Designing a minibinder against an Anaerolineae transcriptional repressor

The surface this binder covers is a group of helices and their flanking loops, where hydrophobic and aromatic side chains lie among charged ones. It belongs to a transcriptional repressor from Anaerolineae, and the sequence shown may be one domain of that protein.

Target: MTSKAVPEVQERLEQWWARLQAQGYRRTLPREAVTRVLAASDRVLEVMEVFQQARAYYPRLGLVTVYRTLDKLTEVGLVQRVHRPDGCGAYVAVPEGHVHLALCSVCGRVYFFKGDDISALMAEVARQSGFRLESHWLQFFGLCPECQQNLQEVP

The starting design is an 86-residue minibinder: GEDEEDDETIRYIIMFAIDMVRHTRKKIKKIRKLARQGELSRKEVRRKLRKILRELREWFIEIIKKMLFGDDDDDDDDEDDRRRRN

Modelled complex:
């Protein structure tokens, strides 16, 4: 568990469960173990990382619960599946609103951002394709400042 | 019904097997990179590979148990246990 403020993670967890229960997903101890791992994380987690971390909270956690909970979290928009360039599937908690992300390919840190102006790009795509564009989302891949600095500090 | 639950469980078992292989492949790739960089001795590489093999065996056994016994840890009993404990 991270050293970040426990009340903030708990408040986020309660807000998440209000949405999950409103969609008919019952709150149980094994399901809570999975949601807590995602709610507390500020980075992209692979499924095997989620499994291993959630078993710290519920040692008898099975594989079905992990996938079922991740599917439901994605369905309700609390978590987003990230398609990494190396082919590994991973998940990250998303803030409210229409957001985009930048992912560090080395450490998995995620930067969320809102309010992009890509109207010129969308207009060009619509013109070339003939599509009426209704929505978009952006995922960028690169290096966070910390990983950039680590590469430059090689002795 | 029964057929839908079996299909869902089989799908998750397959997804787990794929994720397990991808995770393992990534671990092995990292070990090879560190060894090429001189950051791991031959002995350390062997130790890490043995640990990976043990973990694969344990995960494979869990898959087989799920297929044979159909353990479902999401049932109503977990909610009842929580209420009694709280």
């Amino acid at each position: 568990m991270t050293s970040k403020a426990v009340p903030e993670v708990q408040e986020r967890l309660e807000q998440w469960w209000a949405r999950l229960q409103a969609q008919g997903y019952r709150r149980t101890l094994p399901r809570e173990a999975v949601t807590r791992v995602l709610a507390a994380s500020d980075r992209v987690l692979e499924v095997m990382e989620v499994f291993q971390q959630a078993r710290a909270y519920y040692p008898r956690l099975g594989l079905v619960t992990v996938y079922r909970t991740l599917d439901k979290l994605t369905e309700v928009g609390l978590v987003q599946r990230v398609h990494r360039p190396d082919g590994c599937g991973a998940y990250v908690a998303v803030p409210e609103g229409h957001v985009h992300l930048a992912l560090c390919s080395v450490c998995g840190r995620v930067y969320f951002f809102k309010g992009d102006d890509i109207s010129a790009l969308m207009a060009e795509v619509a013109r070339q394709s003939g599509f009426r564009l209704e929505s978009h989302w952006l995922q960028f891949f690169g290096l966070c400042p910390e990983c950039q600095q680590n590469l430059q500090e090689v002795p | 019904g029964e057929d839908e639950e079996d299909d869902e469980t089989i799908r998750y078992i397959i997804m787990f097997a794929i994720d397990m292989v991808r995770h393992t492949r990534k671990k092995i790739k990292k070990i090879r990179k560190l060894a090429r960089q001189g950051e791991l001795s031959r002995k350390e590489v062997r130790r890490k590979l043995r640990k990976i093999l043990r973990e694969l065996r344990e995960w494979f056994i869990e898959i087989i148990k799920k297929m044979l016994f159909g353990d479902d840890d999401d049932d109503d009993d977990d909610e009842d246990d929580r209420r009694r404990r709280n």

All structures and outcomes here are computed, with no affinity measurements behind them. Each variant carries one binder mutation and is compared with the parent, the best design so far.

What does D75N do? Asp75, in a binder loop, only grazes the target's Thr28. The prediction is essentially unchanged, and the parent stays. Asn75 makes no lasting contact, so there was probably little to lose.

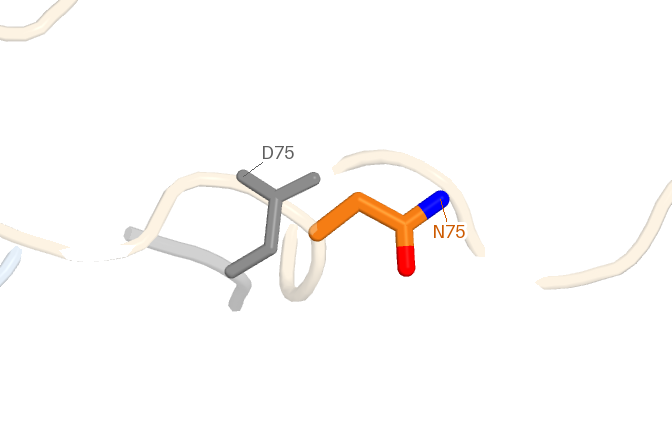
D75N, with no target residue near enough to draw; close-ups show the old side chain in gray, the new in orange and target residues in blue. Here and below, any dashes link polar atoms that lie close in one sampled model; the text goes by what most predictions agree on, which may be fewer bonds.

How does D19H fare? Asp19, on the binder's first helix, rests against the target's Val47 and hydrogen-bonds to its Tyr67. The mutation is predicted to weaken binding greatly and is dropped. The variant cannot be placed reliably on the target, so no contacts are available to explain the loss.

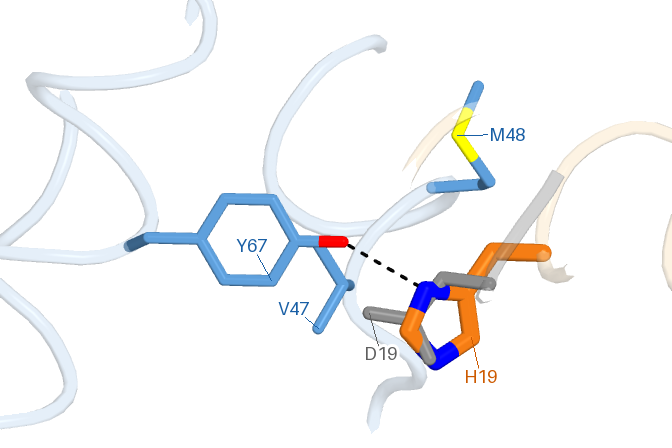
D19H with the target's Val47, Met48 and Tyr67.

What happens with D73A? The binder's loop residue Asp73 hydrogen-bonds to the target's Thr65 and the backbone of its Gly62. This variant comes out ahead in the prediction and becomes the parent. Ala73 has no stable contact, but the binder's Asp71 gains a salt bridge to target Arg68, its Asp72 meets target Gly62, and its Tyr12 leans on target Asp71. Releasing the loop may let its neighbors settle more favorably.

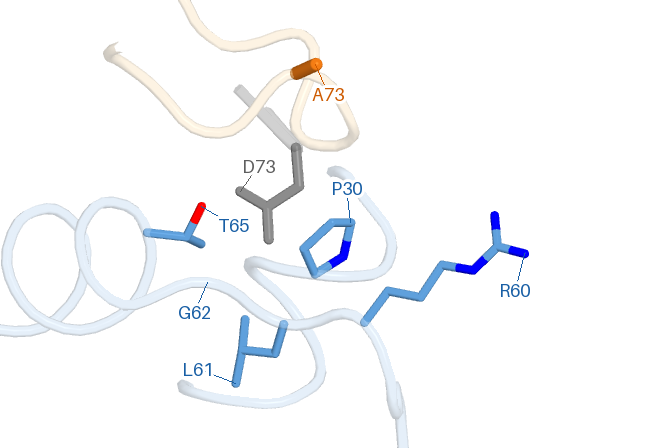
D73A with the target's Pro30, Gly62 and Thr65.

What is the effect of H23F? His23, on the first helix, lies against the target's Met48. The mutation is predicted to strengthen binding and is carried forward. Phe23 spans the target's Glu46, Met48 and Glu49, and the binder's Met20 also reaches Met48, although Tyr12 loses its new contact. A broad nonpolar ring plausibly suits the methionine and the carbon stems of the glutamates.

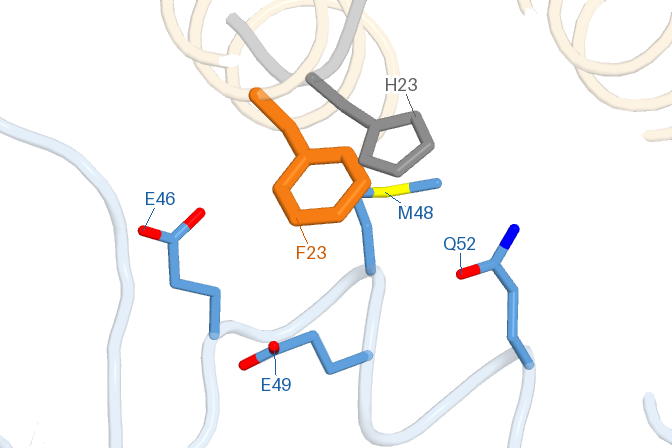
H23F with the target's Glu46, Met48 and Glu49.

What follows from E62F? Glu62, on the second helix, touches the target's Phe51, Gly62 and Leu63, forms a salt bridge with its Arg55 and hydrogen-bonds to the Leu63 backbone. The result is a large predicted loss, and the mutation is dropped. Phe62 retains only the Leu63 contact, and the binder's Asp19 loses a hydrogen bond to the backbone of target Gly89. A ring probably cannot replace the carboxylate's polar bonds.

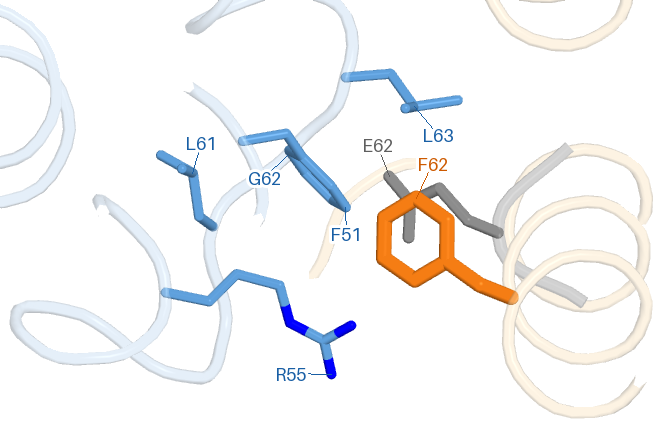
E62F with the target's Phe51, Arg55 and Leu63.

Where does F23L lead? Phe23 covers the target's Glu46, Met48 and Glu49. The variant scores far below the parent in the prediction and is discarded. Leu23 reaches only Met48, and despite small gains elsewhere, the binder's Met15, Phe16 and Asp19 each give up a contact. Hydrophobicity alone seems insufficient here.

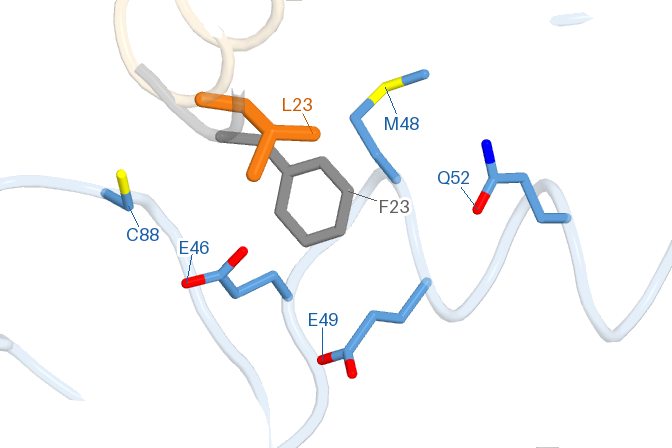
F23L with the target's Glu46, Met48 and Glu49.

What about D75M? In this parent, Asp75 sits against the target's Thr65 and hydrogen-bonds to it. The predicted effect is negative, so Asp75 stays. Met75 finds no lasting partner, and the binder's Asp77 takes over at Thr65, while its Glu62 and Asp19 lose contacts. A nonpolar side chain may shift this acidic loop at a cost to the helices.

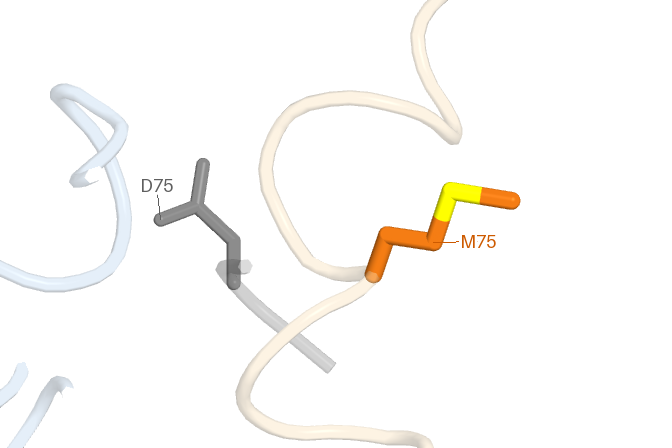
D75M, with the old binder laid onto the new pose and no target residue near enough to draw.

What does F16L change? Phe16, on the first helix, nestles among the target's Met48, Phe51, Leu63 and Tyr67, with a backbone hydrogen bond to Tyr67. The variant falls far behind in the prediction and is set aside. No trustworthy bound arrangement emerges; leucine may leave this hydrophobic pocket underfilled.

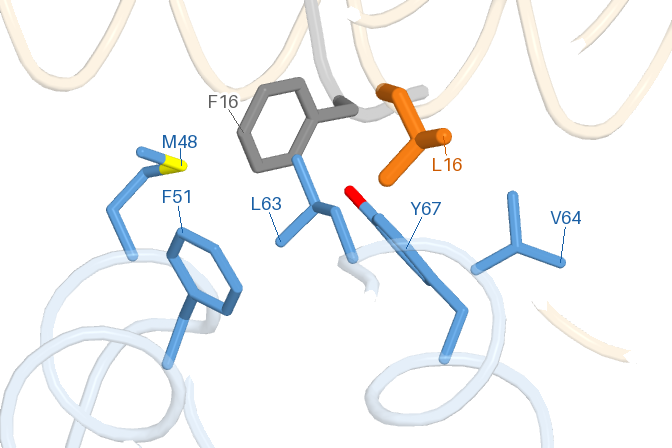
F16L with the target's Met48, Phe51, Leu63 and Tyr67.

And F16W? It replaces the same phenylalanine, lodged among the target's Met48, Phe51, Leu63 and Tyr67. This too is a large predicted loss, and Phe16 stays. The binder's placement is again uncertain. With both smaller and larger side chains losing, the pocket appears to select for shape.

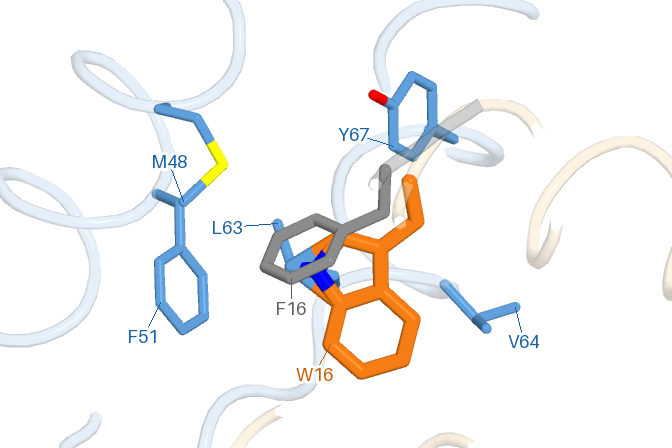
F16W with the target's Met48, Phe51, Leu63 and Tyr67.

How does F23S compare? It removes the ring lying across the target's Glu46, Met48 and Glu49. The variant comes out behind in the prediction and is dropped. Ser23 touches only Met48, and the binder's Glu62 loses its contact with target Gly62 and its backbone bond to Leu63. Phenylalanine's wider coverage likely matters, though that does not explain why serine costs less than leucine.

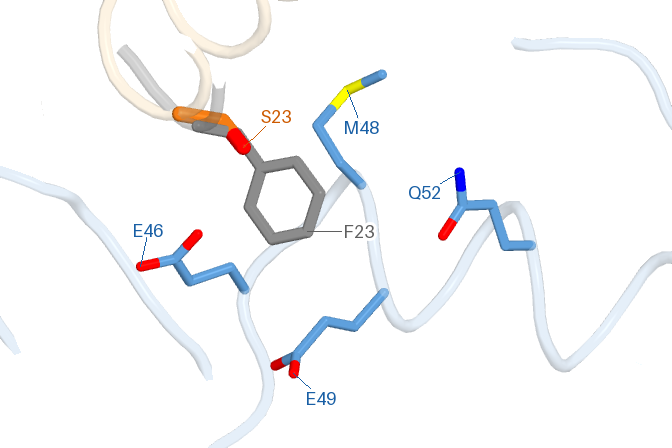
F23S with the target's Glu46, Met48 and Glu49.

What comes of E55S? Glu55, on the second helix, just brushes the target's Gln52. There is a predicted gain, and this variant becomes the parent. Ser55 hydrogen-bonds to Gln52, although the binder's Asp19 loses its bond to target Gly89. A short hydroxyl side chain may match that distance better than a long, flexible glutamate.

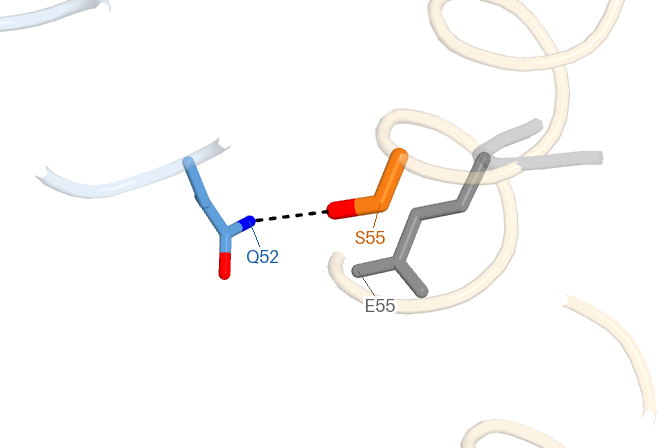
E55S with the target's Gln52.

What does E58Y bring? Glu58, a turn further along, makes only glancing contact with the target's Arg55. The mutation is predicted to weaken binding and is not kept. Tyr58 lies against the target's Phe51 and Arg55 and hydrogen-bonds to the arginine, but the binder's Glu62 loses its Phe51 contact and Arg55 salt bridge, and its Ser55 releases Gln52. The tyrosine seems to displace interactions worth more than its own.

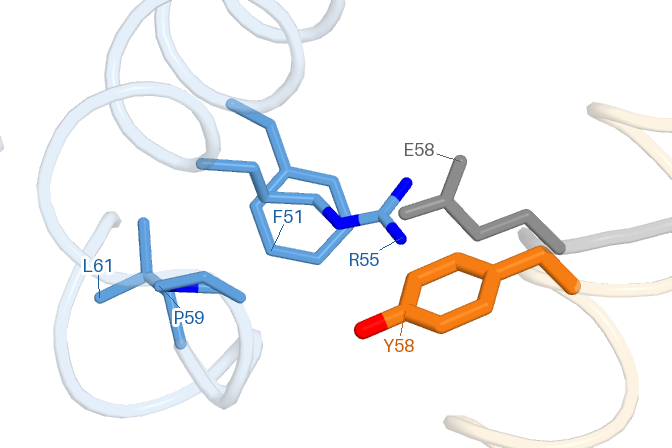
E58Y with the target's Phe51 and Arg55.

How does D75N behave in this parent? Asp75 now touches and hydrogen-bonds to the target's Thr65 and forms a salt bridge with its Arg68. The predicted effect is neutral, and the parent stays. Asn75 only skims Thr65, but the binder's Asp77 engages target Thr28 and Arg31, which may compensate.

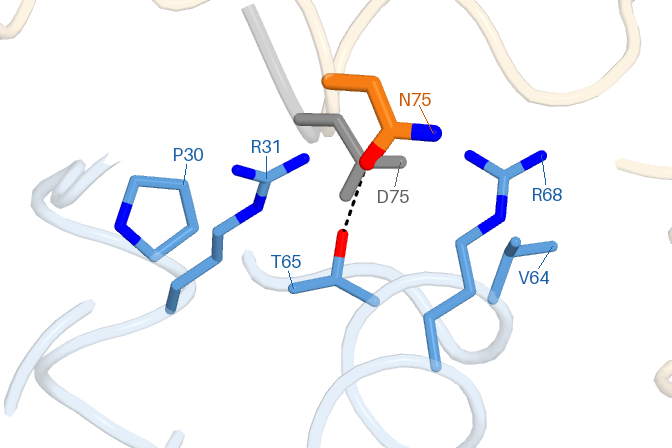
D75N with the target's Arg31, Thr65 and Arg68.

And D19H in this setting? Asp19 contacts the target's Val47 and Met48 and hydrogen-bonds to its Tyr67. The variant comes out level in the prediction and is not adopted. His19 keeps the Tyr67 bond and lies against Met48 and Tyr67, while the binder's Met15 loses its backbone bond to Tyr67 and its Arg22 leaves target Gly87. The intervening mutations may together make histidine tolerable, but none can be singled out.

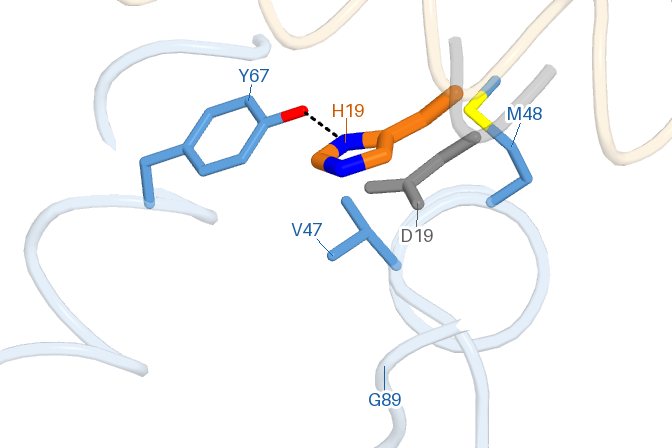
D19H with the target's Val47, Met48 and Tyr67.

What does F16W do here? Phe16 still sits among the target's Met48, Phe51, Leu63 and Tyr67. The predicted effect is strongly negative, and the parent stands. Once more no dependable complex emerges, consistent with a pocket too tight for tryptophan.

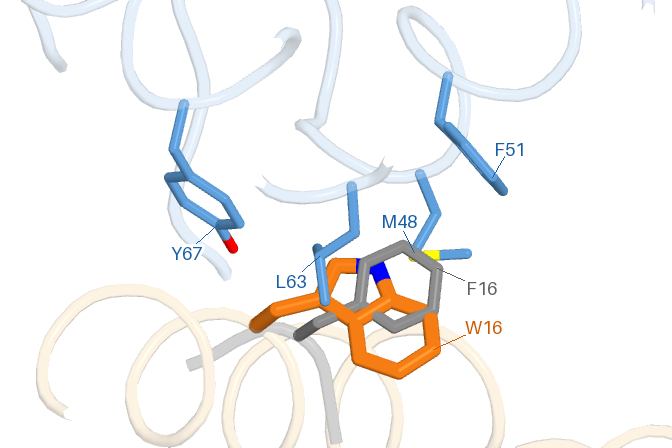
F16W with the target's Met48, Phe51, Leu63 and Tyr67.

What happens with D77A? The binder's loop residue Asp77 hydrogen-bonds to the target's Tyr58. Predicted binding hardly moves, and the parent is retained. Ala77 holds no stable contact, suggesting that the bond contributes little.

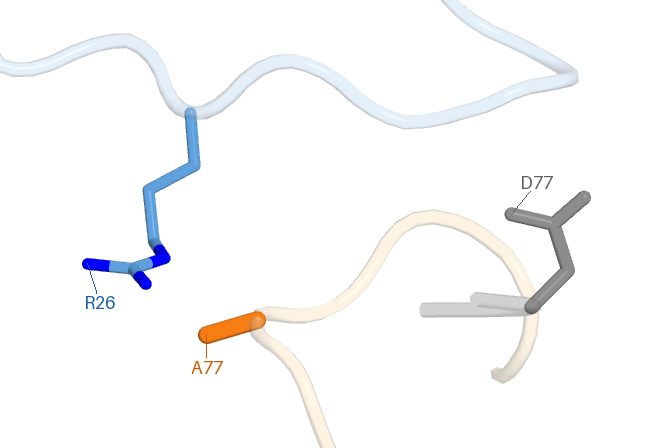
D77A with the target's Arg26, the old binder laid onto the new pose.

How does K66Q turn out? Lys66, on the second helix, leans on the target's Leu63 and Val64. The prediction shows no real change, so Lys66 stays. Gln66 keeps the Leu63 contact, and the binder's Asp74 meets target Pro30. The positive charge appears dispensable.

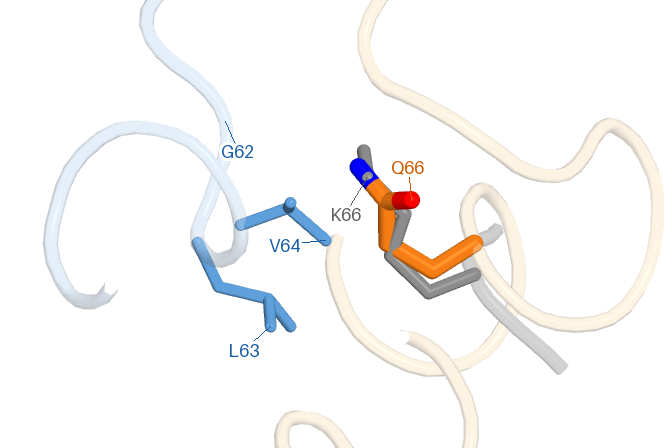
K66Q with the target's Leu63 and Val64.

The best design combines D73A, H23F and E55S. It is predicted to bind far better than the start, and its interface is modelled with confidence.

Final design: GEDEEDDETIRYIIMFAIDMVRFTRKKIKKIRKLARQGELSRKEVRRKLRKILRSLREWFIEIIKKMLFGDDADDDDDEDDRRRRN

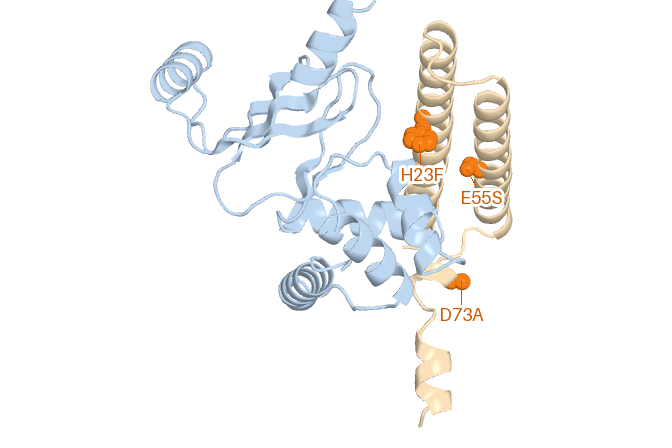
The final complex, with the target pale blue, the binder pale orange and the side chains that differ from the start as orange spheres.

What does this target want from a binder? The predictions favor phenylalanine at binder position 16, in the pocket formed by the target's Met48, Phe51, Leu63 and Tyr67, and another at 23, across its Glu46, Met48 and Glu49. On the second helix, they favor glutamate at 62 for the target's Arg55 and Leu63 backbone, and serine at 55 for its Gln52. At 19, aspartate is the safer partner for target Tyr67, since tolerance of histidine depends on the parent. In the loop, alanine is preferred to aspartate at 73, position 75 accepts aspartate or asparagine, and 77 seems forgiving, as does helical position 66.

The predictions argue against leucine or tryptophan at 16, leucine or serine at 23, methionine at 75, and aromatic rings that replace Glu62 or compete with it from position 58.